Side-chain swaps in an antibody against a sulfur carrier protein

The target is the molybdopterin synthase sulfur carrier subunit from Flavobacteriaceae.

Target sequence (residues unprefixed): MEGLTVKAFGMIAEKLPEQEFKFPKKENTEELLASLYNEYPNLKDLDFSLAVNQQLIQQNTPLEGDEEIALLPPFSGG

Starting antibody Fv (heavy chain H: and light chain L:, each numbered sequentially): VH: EVQLVQSGAEVKKPGASVKVSCKASGYTFTDYFMHWVRQAPGQGLEWIGGILTQYGQTKYRQKFQGRVTMTADTSTSTVYMELSSLRSEDTAVYYCARQEVDEEEGKPIGGFDVWGQGTLVTVSS VL: DVQVTQSPSSLSASVGDRVTITCRSSQSLLDDDGNTYLSWYLHKPGKAPQLLIYEVSNRASGVPDRFSGSGSGTDFTLTISSLQPEDFATYYCMQSYDTPYTFGQGTKVEIK

In silico complex, binder last:
Amino acid sequence: MEGLTVKAFGMIAEKLPEQEFKFPKKENTEELLASLYNEYPNLKDLDFSLAVNQQLIQQNTPLEGDEEIALLPPFSGG
Amino acid sequence: EVQLVQSGAEVKKPGASVKVSCKASGYTFTDYFMHWVRQAPGQGLEWIGGILTQYGQTKYRQKFQGRVTMTADTSTSTVYMELSSLRSEDTAVYYCARQEVDEEEGKPIGGFDVWGQGTLVTVSS
Amino acid sequence: DVQVTQSPSSLSASVGDRVTITCRSSQSLLDDDGNTYLSWYLHKPGKAPQLLIYEVSNRASGVPDRFSGSGSGTDFTLTISSLQPEDFATYYCMQSYDTPYTFGQGTKVEIK
Repeated sequence: MEGLTVKAFGMIAEKLPEQEFKFPKKENTEELLASLYNEYPNLKDLDFSLAVNQQLIQQNTPLEGDEEIALLPPFSGG
Repeated sequence: EVQLVQSGAEVKKPGASVKVSCKASGYTFTDYFMHWVRQAPGQGLEWIGGILTQYGQTKYRQKFQGRVTMTADTSTSTVYMELSSLRSEDTAVYYCARQEVDEEEGKPIGGFDVWGQGTLVTVSS
Repeated sequence: DVQVTQSPSSLSASVGDRVTITCRSSQSLLDDDGNTYLSWYLHKPGKAPQLLIYEVSNRASGVPDRFSGSGSGTDFTLTISSLQPEDFATYYCMQSYDTPYTFGQGTKVEIK
């Protein structure tokens, strides 16, 4: 069974089923974010960065369908 | 033994760039942020920025934004800081220092517990 | 930006003296989880800074128990109960609550 592996941390993870979970394939990161927001609307209230296979993305990026996705919190303690 | 070992002293002219390395050993490199802090002669400590080594996420103090780039090479457990458009006021000792990542929260915790030995960068005409 | 201000800027003391240094932040450093992002460092010329205290009051590994930290919210204190010859140095507080991380201006502890 192929699919994306999504990891999240802290307050981000609290809005998700668990800290690490499988998510259906998407064609690109814009579609991925749209689907995540649709399924988990409370994510829209949070500030986070997106990484694909441990690499931060800065623009819409194609996905093969089996990547590791990380939703990263801001770079500070508080 | 946990160590951060920095590259050697540099002498540069105004307008040049410098790239300082910080090689980590004795711990899991990706479990820590790496920060850069400098001290100019007669001055206090100044945070420049930091990098989350696992993902390459960076944050820089605003005055360095556009002149500084921090990168991490997880295969060699090394962080680099490049500072461009050097001025005489950039003359300082530059330190790398690690800070623990809270695995569950994904954010920094604790203090800067291990520091590199420092790298003197001198900018003179 | 969050600012931290130390006092005094310098002091002269003798071996065996009790030394107290204060650090005040421009806003609370306490987060919703109960963590407070204030740490203290010792720095001698020609050497790397050394972590003394993290999260207000926790001594870092290998730091002698004559060093203690206290405080809450915005007001913090580093105390050296009996000053030793190796303690003559400059001391810094740092906040890591929000970026940019900021250090106090430093407190130079000199031999009288």

All structures and binding changes here are computed predictions, not measurements.

The first mutant is H:Phe33Tyr, at a ring that rests against the target's Phe75. The likely effect is much stronger binding. Tyrosine keeps that contact, while backbone hydrogen bonds appear from H:Glu103 to Gln19 and from L:Ser96 to Gly78. The added hydroxyl has no evident target partner, so its benefit may be indirect. This mutant becomes the reference, the design on which further swaps are made.

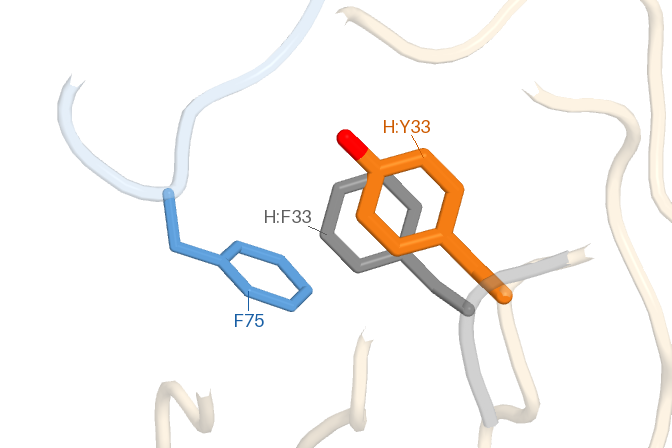
H:Phe33Tyr beside Phe75, with the old side chain gray, the new one orange and the target blue. These views use one predicted model apiece and draw its polar contacts as dashes; a bond that most other predictions lack is treated as absent in the text.

H:Glu105Tyr + L:Ser96Asp replaces a glutamate that grazes Phe9, Gly10 and Pro73, and the serine bonded to Gly78. Versus the reference, this mutant is probably a far weaker binder. The tyrosine only brushes Gly10, and the bond from L:96 to Gly78 disappears. Either swap could be responsible.

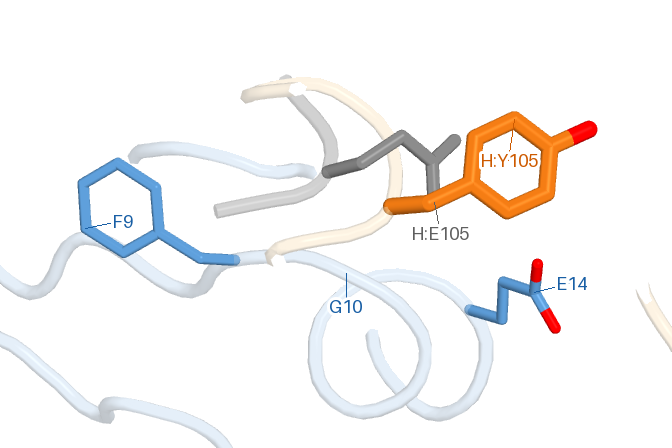
H:Glu105Tyr with Phe9, Gly10 and Glu14.

H:Gln57Ile + L:Thr99Gly + L:Tyr101Trp alters a glutamine that touches Leu56 and Phe75 and hydrogen-bonds to Pro73's backbone, a threonine against Phe75 and Ser76, and a tyrosine against Gly77. Placed in the reference, these swaps severely impair predicted binding. No reliable complex emerges, possibly because several supports for the target's tail change together.

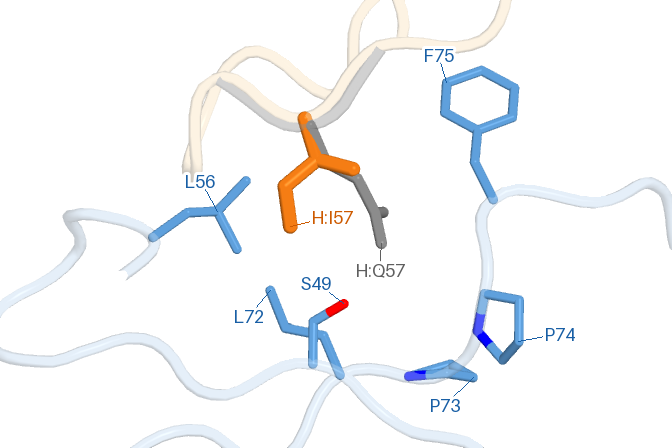
H:Gln57Ile overlaid on the reference pose, near Leu56, Pro73 and Phe75.

In H:Tyr55Asp + H:Thr58Gln, the original tyrosine covers Ala51, Gln54, Ala70 and Leu72, while the threonine hardly reaches Phe75. What the pair is expected to do to binding is weaken it greatly. The antibody cannot be placed with confidence; a charge on that largely nonpolar patch is a plausible cause.

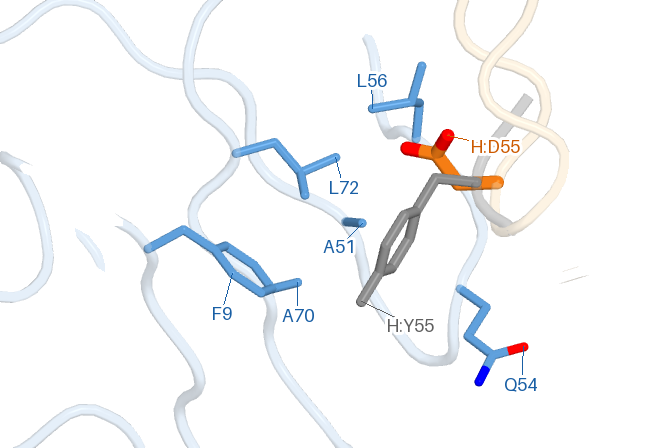
H:Tyr55Asp overlaid on the reference pose, near Ala51, Gln54, Ala70 and Leu72.

H:Gln57Tyr + H:Glu105Tyr replaces the glutamine bonded to Pro73 and the glutamate near Gly10. Relative to the reference, it seems to strongly disfavor complex formation in the model. H:Tyr57 lies against Leu56, Leu72 and Phe75, but the antibody shifts and H:Glu104 loses its backbone bonds to Gly10 and Gln19. The rings may not fit the earlier arrangement.

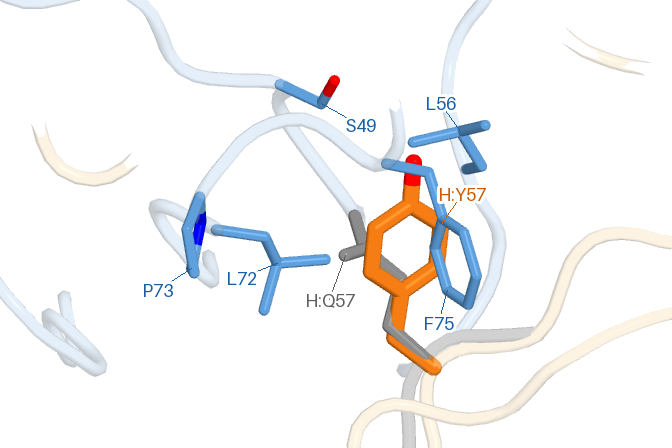
H:Gln57Tyr near Leu56, Leu72 and Phe75, with the reference overlaid on the new pose.

H:Ile51Phe + L:Ser96Leu + L:Thr99Arg changes an isoleucine skimming Phe75, the serine bonded to Gly78 and the threonine against Phe75 and Ser76. The predicted effect is that binding gets much weaker. No dependable pose is found, perhaps because the larger side chains crowd the tail.

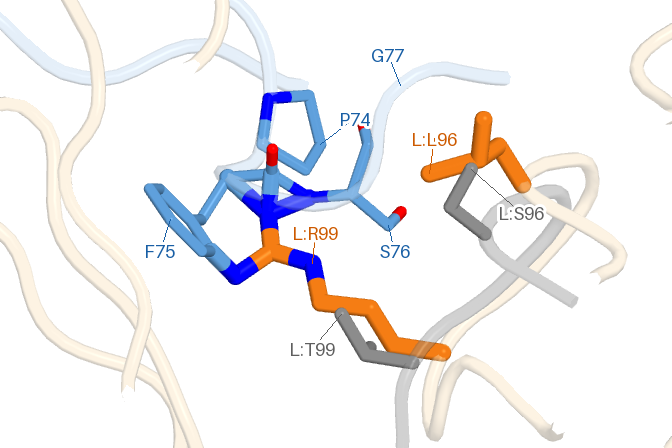
L:Thr99Arg and L:Ser96Leu with Pro74, Phe75, Ser76 and Gly77.

H:Gly106Leu + H:Lys107Arg starts from a glycine that scarcely meets Phe9 and Pro73, and a lysine resting on Gly78. Against the reference, this mutant is predicted to be the stronger binder. Leucine settles onto Phe9, Leu72 and Pro73, whereas arginine only grazes Gly77 and Gly78. Added hydrophobic contact is the likeliest explanation, though neither swap is tested alone. Both are carried forward.

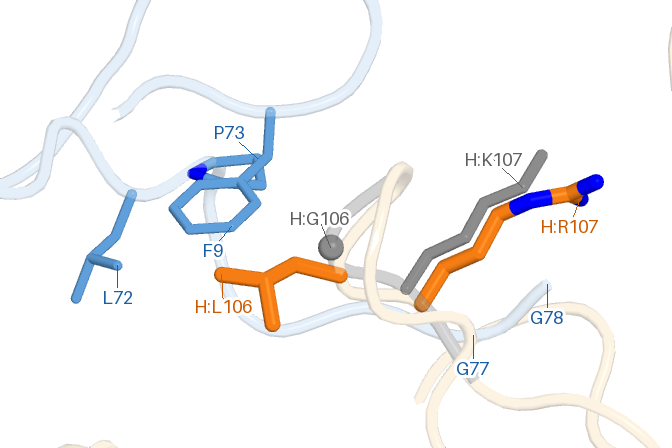
H:Gly106Leu and H:Lys107Arg with Phe9, Leu72, Pro73, Gly77 and Gly78.

H:Glu105Met + L:Tyr37Gln changes the glutamate near Gly10 and a tyrosine lying against Gly78. Introduced into the reference, the pair impairs modelled binding. Methionine reaches Gly10, but glutamine makes no lasting contact and L:Ser96 loses its bond to Gly78. A looser hold on the tail may outweigh the gain.

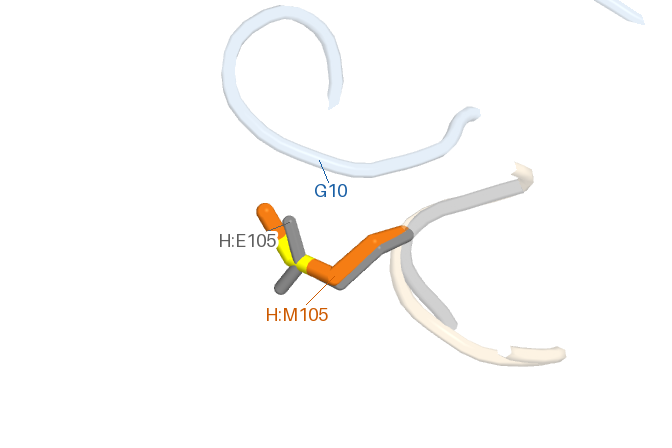
H:Glu105Met beside Gly10.

H:Tyr55Phe + H:Pro108Thr alters the tyrosine over the Ala51 patch and a proline against Gly77 and Gly78. What this does to computed binding is weaken it sharply. The pose moves, taking phenylalanine to Phe9 and Leu72 and threonine to Phe75, and the bonds from H:Gln57 to Pro73 and H:Glu104 to Gly10 break. The hydroxyl, the proline's rigidity or both may keep the antibody aligned.

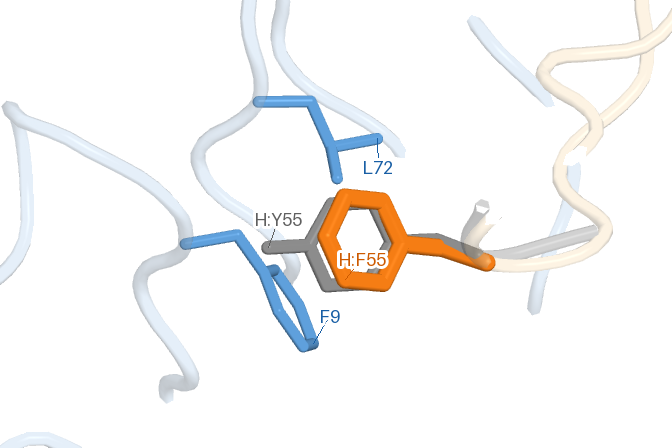
H:Tyr55Phe near Phe9 and Leu72, with the reference overlaid on the new pose.

H:Tyr33Arg + H:Glu104Arg replaces the ring on Phe75 and the glutamate whose backbone bonds to Gly10 and Gln19. Relative to the reference, it seems to leave predicted complex formation about unaffected. H:Arg33 still touches Phe75 and bonds to Ser76's backbone; H:Arg104 keeps the backbone bonds and adds side-chain contact with Gln19. The preserved contacts may explain the tolerance. Neither swap is kept.

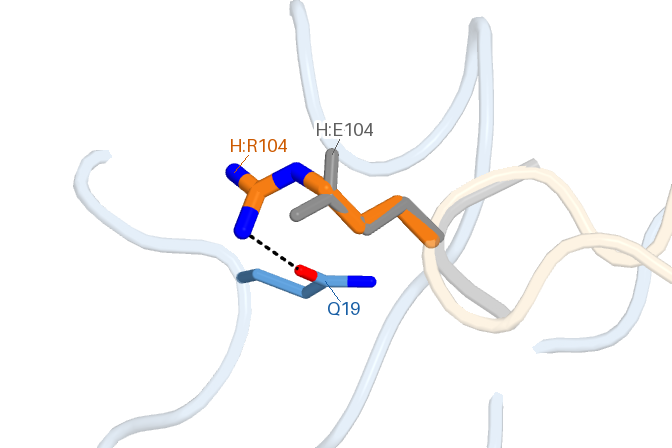
H:Glu104Arg beside Gln19.

H:Glu105Asp shortens the acid that skims Phe9, Gly10 and Pro73. The expected effect is that binding gets neither stronger nor weaker. Aspartate keeps the charge and the marginal contacts, which probably explains this, although H:Glu103 regains a backbone bond to Gln19. The reference stays.

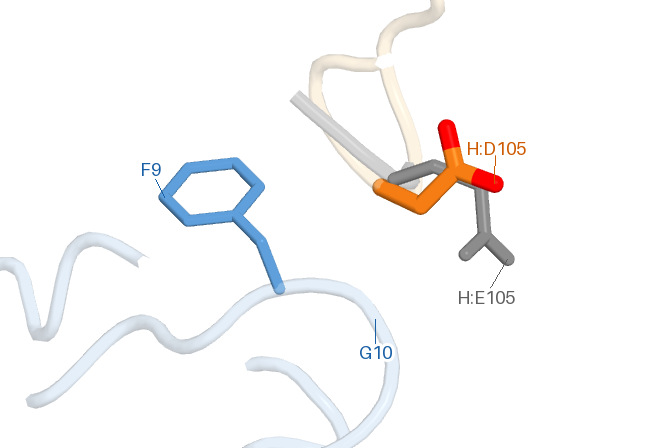
H:Glu105Asp beside Phe9 and Gly10.

L:Asp31Leu + L:Thr99Leu + L:Tyr101Ser changes an aspartate grazing Gly78, the threonine on Phe75 and Ser76, and the tyrosine on Gly77. Versus the reference, this mutant is modelled as the weaker binder. Both leucines lie against the tail, but serine falls short of it, suggesting that they cannot make up for the missing ring.

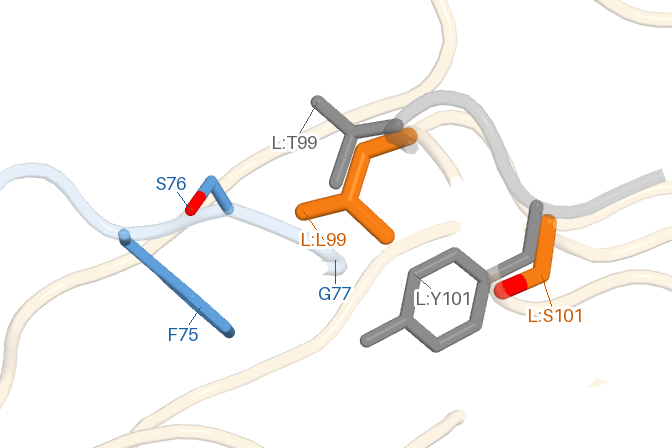
L:Thr99Leu and L:Tyr101Ser with Phe75, Ser76 and Gly77.

H:Glu105Asp + H:Ile109Asn + L:Ser96Asp involves the acid near Gly10, an isoleucine with no persistent target contact and the serine bonded to Gly78. Swapped into the reference, the trio boosts predicted binding. L:Asp96 keeps the backbone bond this time, and H:Asn109 remains off the target. Elsewhere, H:His35 meets Phe75, H:Arg107 meets Gly78 and H:Glu103 bonds to Gln19. Since H:Glu105Asp alone is neutral, the gain probably needs one or both of its companions, perhaps acting through loop shape. All three join the reference.

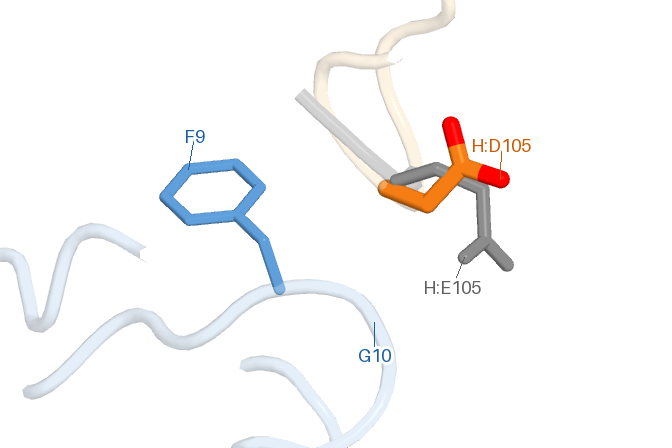
H:Glu105Asp with Phe9 and Gly10.

H:Leu106Ile + H:Arg107Phe + L:Tyr101Trp exchanges the leucine on Phe9 and Pro73, the arginine on Gly78 and the tyrosine on Gly77. What the set is predicted to do to binding is weaken it. Isoleucine and tryptophan retain those contacts, but phenylalanine leaves Gly78, and the backbone bonds from L:Asp96 to Gly78 and L:Thr99 to Ser76 vanish. The bulky rings may nudge the tail out of place.

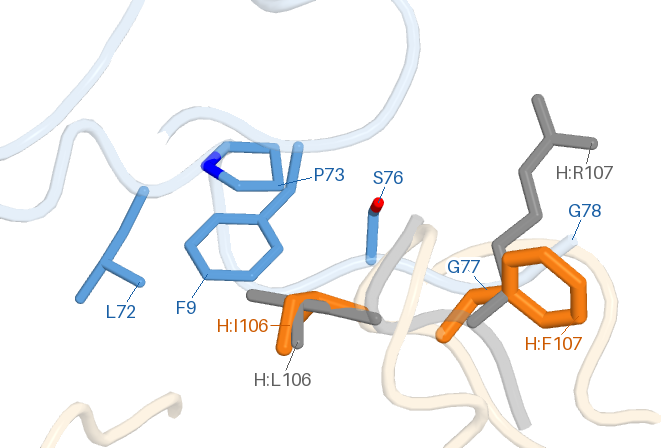
H:Leu106Ile and H:Arg107Phe with Phe9, Pro73 and Ser76 through Gly78.

H:Gln57Tyr + H:Asp105Tyr revisits the glutamine on Pro73 and Phe75 and the acid near Gly10. Compared with the reference, it seems to disfavor the modelled complex. H:Tyr57 covers Leu56, Leu72 and Phe75 and bonds to Phe75's backbone, while H:Tyr105 meets Gly10. However, H:Glu103 and H:Glu104 let go of Gln19, which may cost more than the new contacts provide.

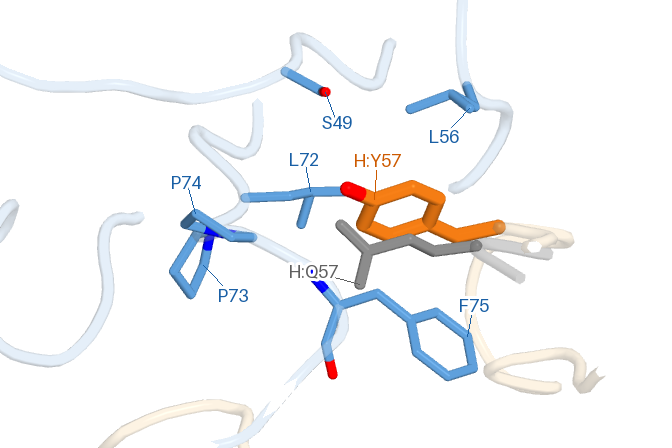
H:Gln57Tyr with Leu56, Leu72, Pro73 and Phe75.

H:Gln54Leu + H:Asp105Tyr + H:Leu106Phe changes a glutamine brushing the target's Gln54, the acid near Gly10 and the leucine on Phe9 and Pro73. The computed effect is much weaker binding. H:Leu54 stays peripheral, H:Tyr105 bonds to Glu14 and H:Phe106 adds Leu72. Again the backbone bonds to Gln19 are lost, suggesting that extra bulk displaces this loop.

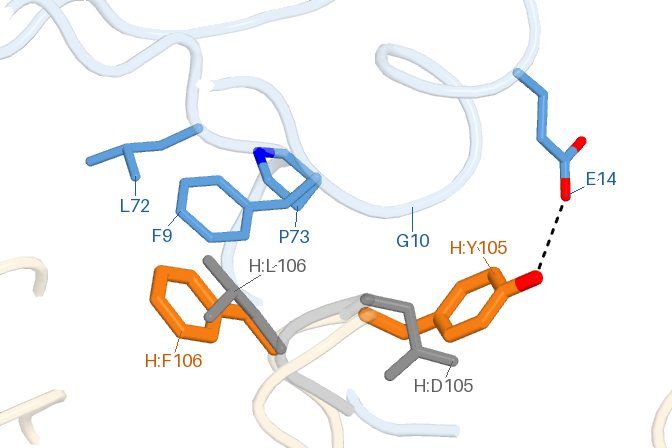
H:Leu106Phe and H:Asp105Tyr with Phe9, Gly10, Glu14, Leu72 and Pro73.

H:Tyr55Asp, now alone, removes the ring covering Ala51, Gln54, Ala70 and Leu72. Versus the reference, this mutant is expected to be a far weaker binder. Aspartate bonds to Ser49 instead, the antibody shifts, and H:Gln57 leaves Pro73 and Phe75. A small, charged group apparently cannot stand in for the ring on this patch.

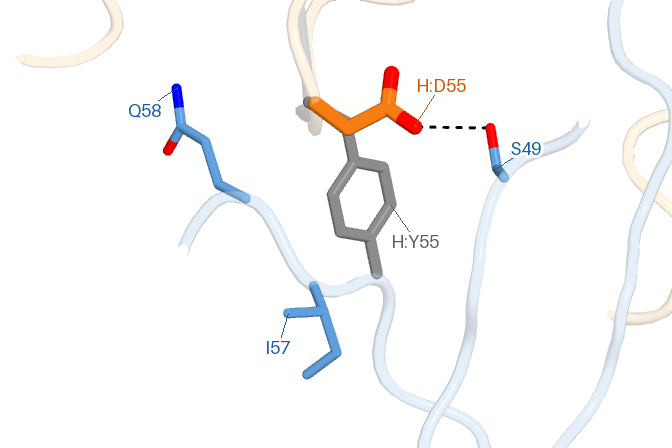
H:Tyr55Asp near Ser49, Ile57 and Gln58, with the reference overlaid on the new pose.

H:Lys59Val + H:Glu104Val + H:Asp105Trp replaces a lysine against Phe75, the glutamate bonded to Gly10 and Gln19, and its lightly touching neighbor. Put into the reference, these swaps greatly impair predicted binding. H:Val59 keeps Phe75 and tryptophan reaches Gly10 and Glu14, but H:Val104 loses the backbone bonds. Arginine preserves them at that position, so valine's branching or tryptophan's size is a likelier cause than losing the charge of H:Glu104.

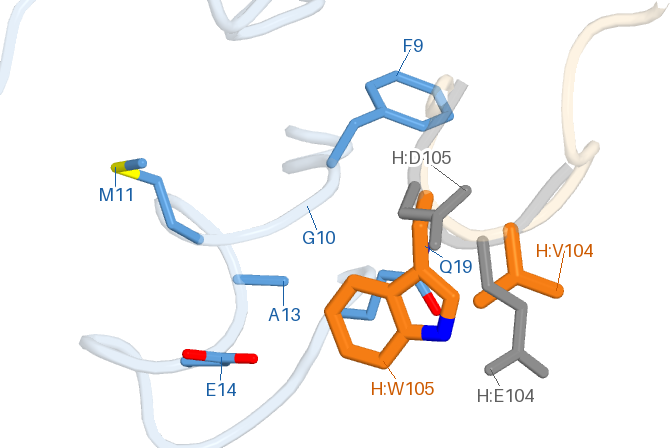
H:Asp105Trp and H:Glu104Val with Phe9, Gly10, Glu14 and Gln19.

The best design carries H:Phe33Tyr + H:Glu105Asp + H:Gly106Leu + H:Lys107Arg + H:Ile109Asn + L:Ser96Asp. Its interface is confidently modelled, and it is predicted to bind far better than the starting antibody.

Final sequence: VH: EVQLVQSGAEVKKPGASVKVSCKASGYTFTDYYMHWVRQAPGQGLEWIGGILTQYGQTKYRQKFQGRVTMTADTSTSTVYMELSSLRSEDTAVYYCARQEVDEEDLRPNGGFDVWGQGTLVTVSS VL: DVQVTQSPSSLSASVGDRVTITCRSSQSLLDDDGNTYLSWYLHKPGKAPQLLIYEVSNRASGVPDRFSGSGSGTDFTLTISSLQPEDFATYYCMQDYDTPYTFGQGTKVEIK

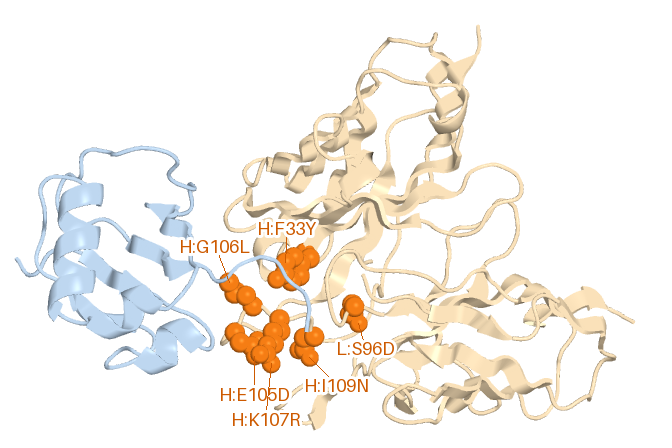
The final complex, with the target pale blue, the antibody pale orange and side chains that differ from the start as orange spheres.

The predictions favor a binder that holds the target's tail, from Pro73 to Gly78, together with the adjacent nonpolar surface. Phe75 is surrounded by H:Tyr33, H:His35, H:Gln57, H:Lys59 and L:Thr99. At H:33, tyrosine is clearly preferred to phenylalanine, and arginine is tolerated alongside H:Glu104Arg. The terminal glycines meet the rings of L:Tyr37, L:Tyr101 and H:Pro108, with backbone bonds from L:Asp96 and L:Tyr97. The nonpolar surface appears to suit tyrosine at H:55 and leucine at H:106, while a small acid at H:105 is compatible with the backbone bonds from H:Glu104 to Gly10 and Gln19.

The predictions argue most directly against aspartate at H:55. Every mutant with an aromatic residue at H:105, or a replacement for H:Gln57, L:Thr99 or L:Tyr101, also fares worse, though always in company with other swaps. Added side-chain contact generally seems a poor trade here when it costs the backbone hydrogen bonds made by H:104 or L:96.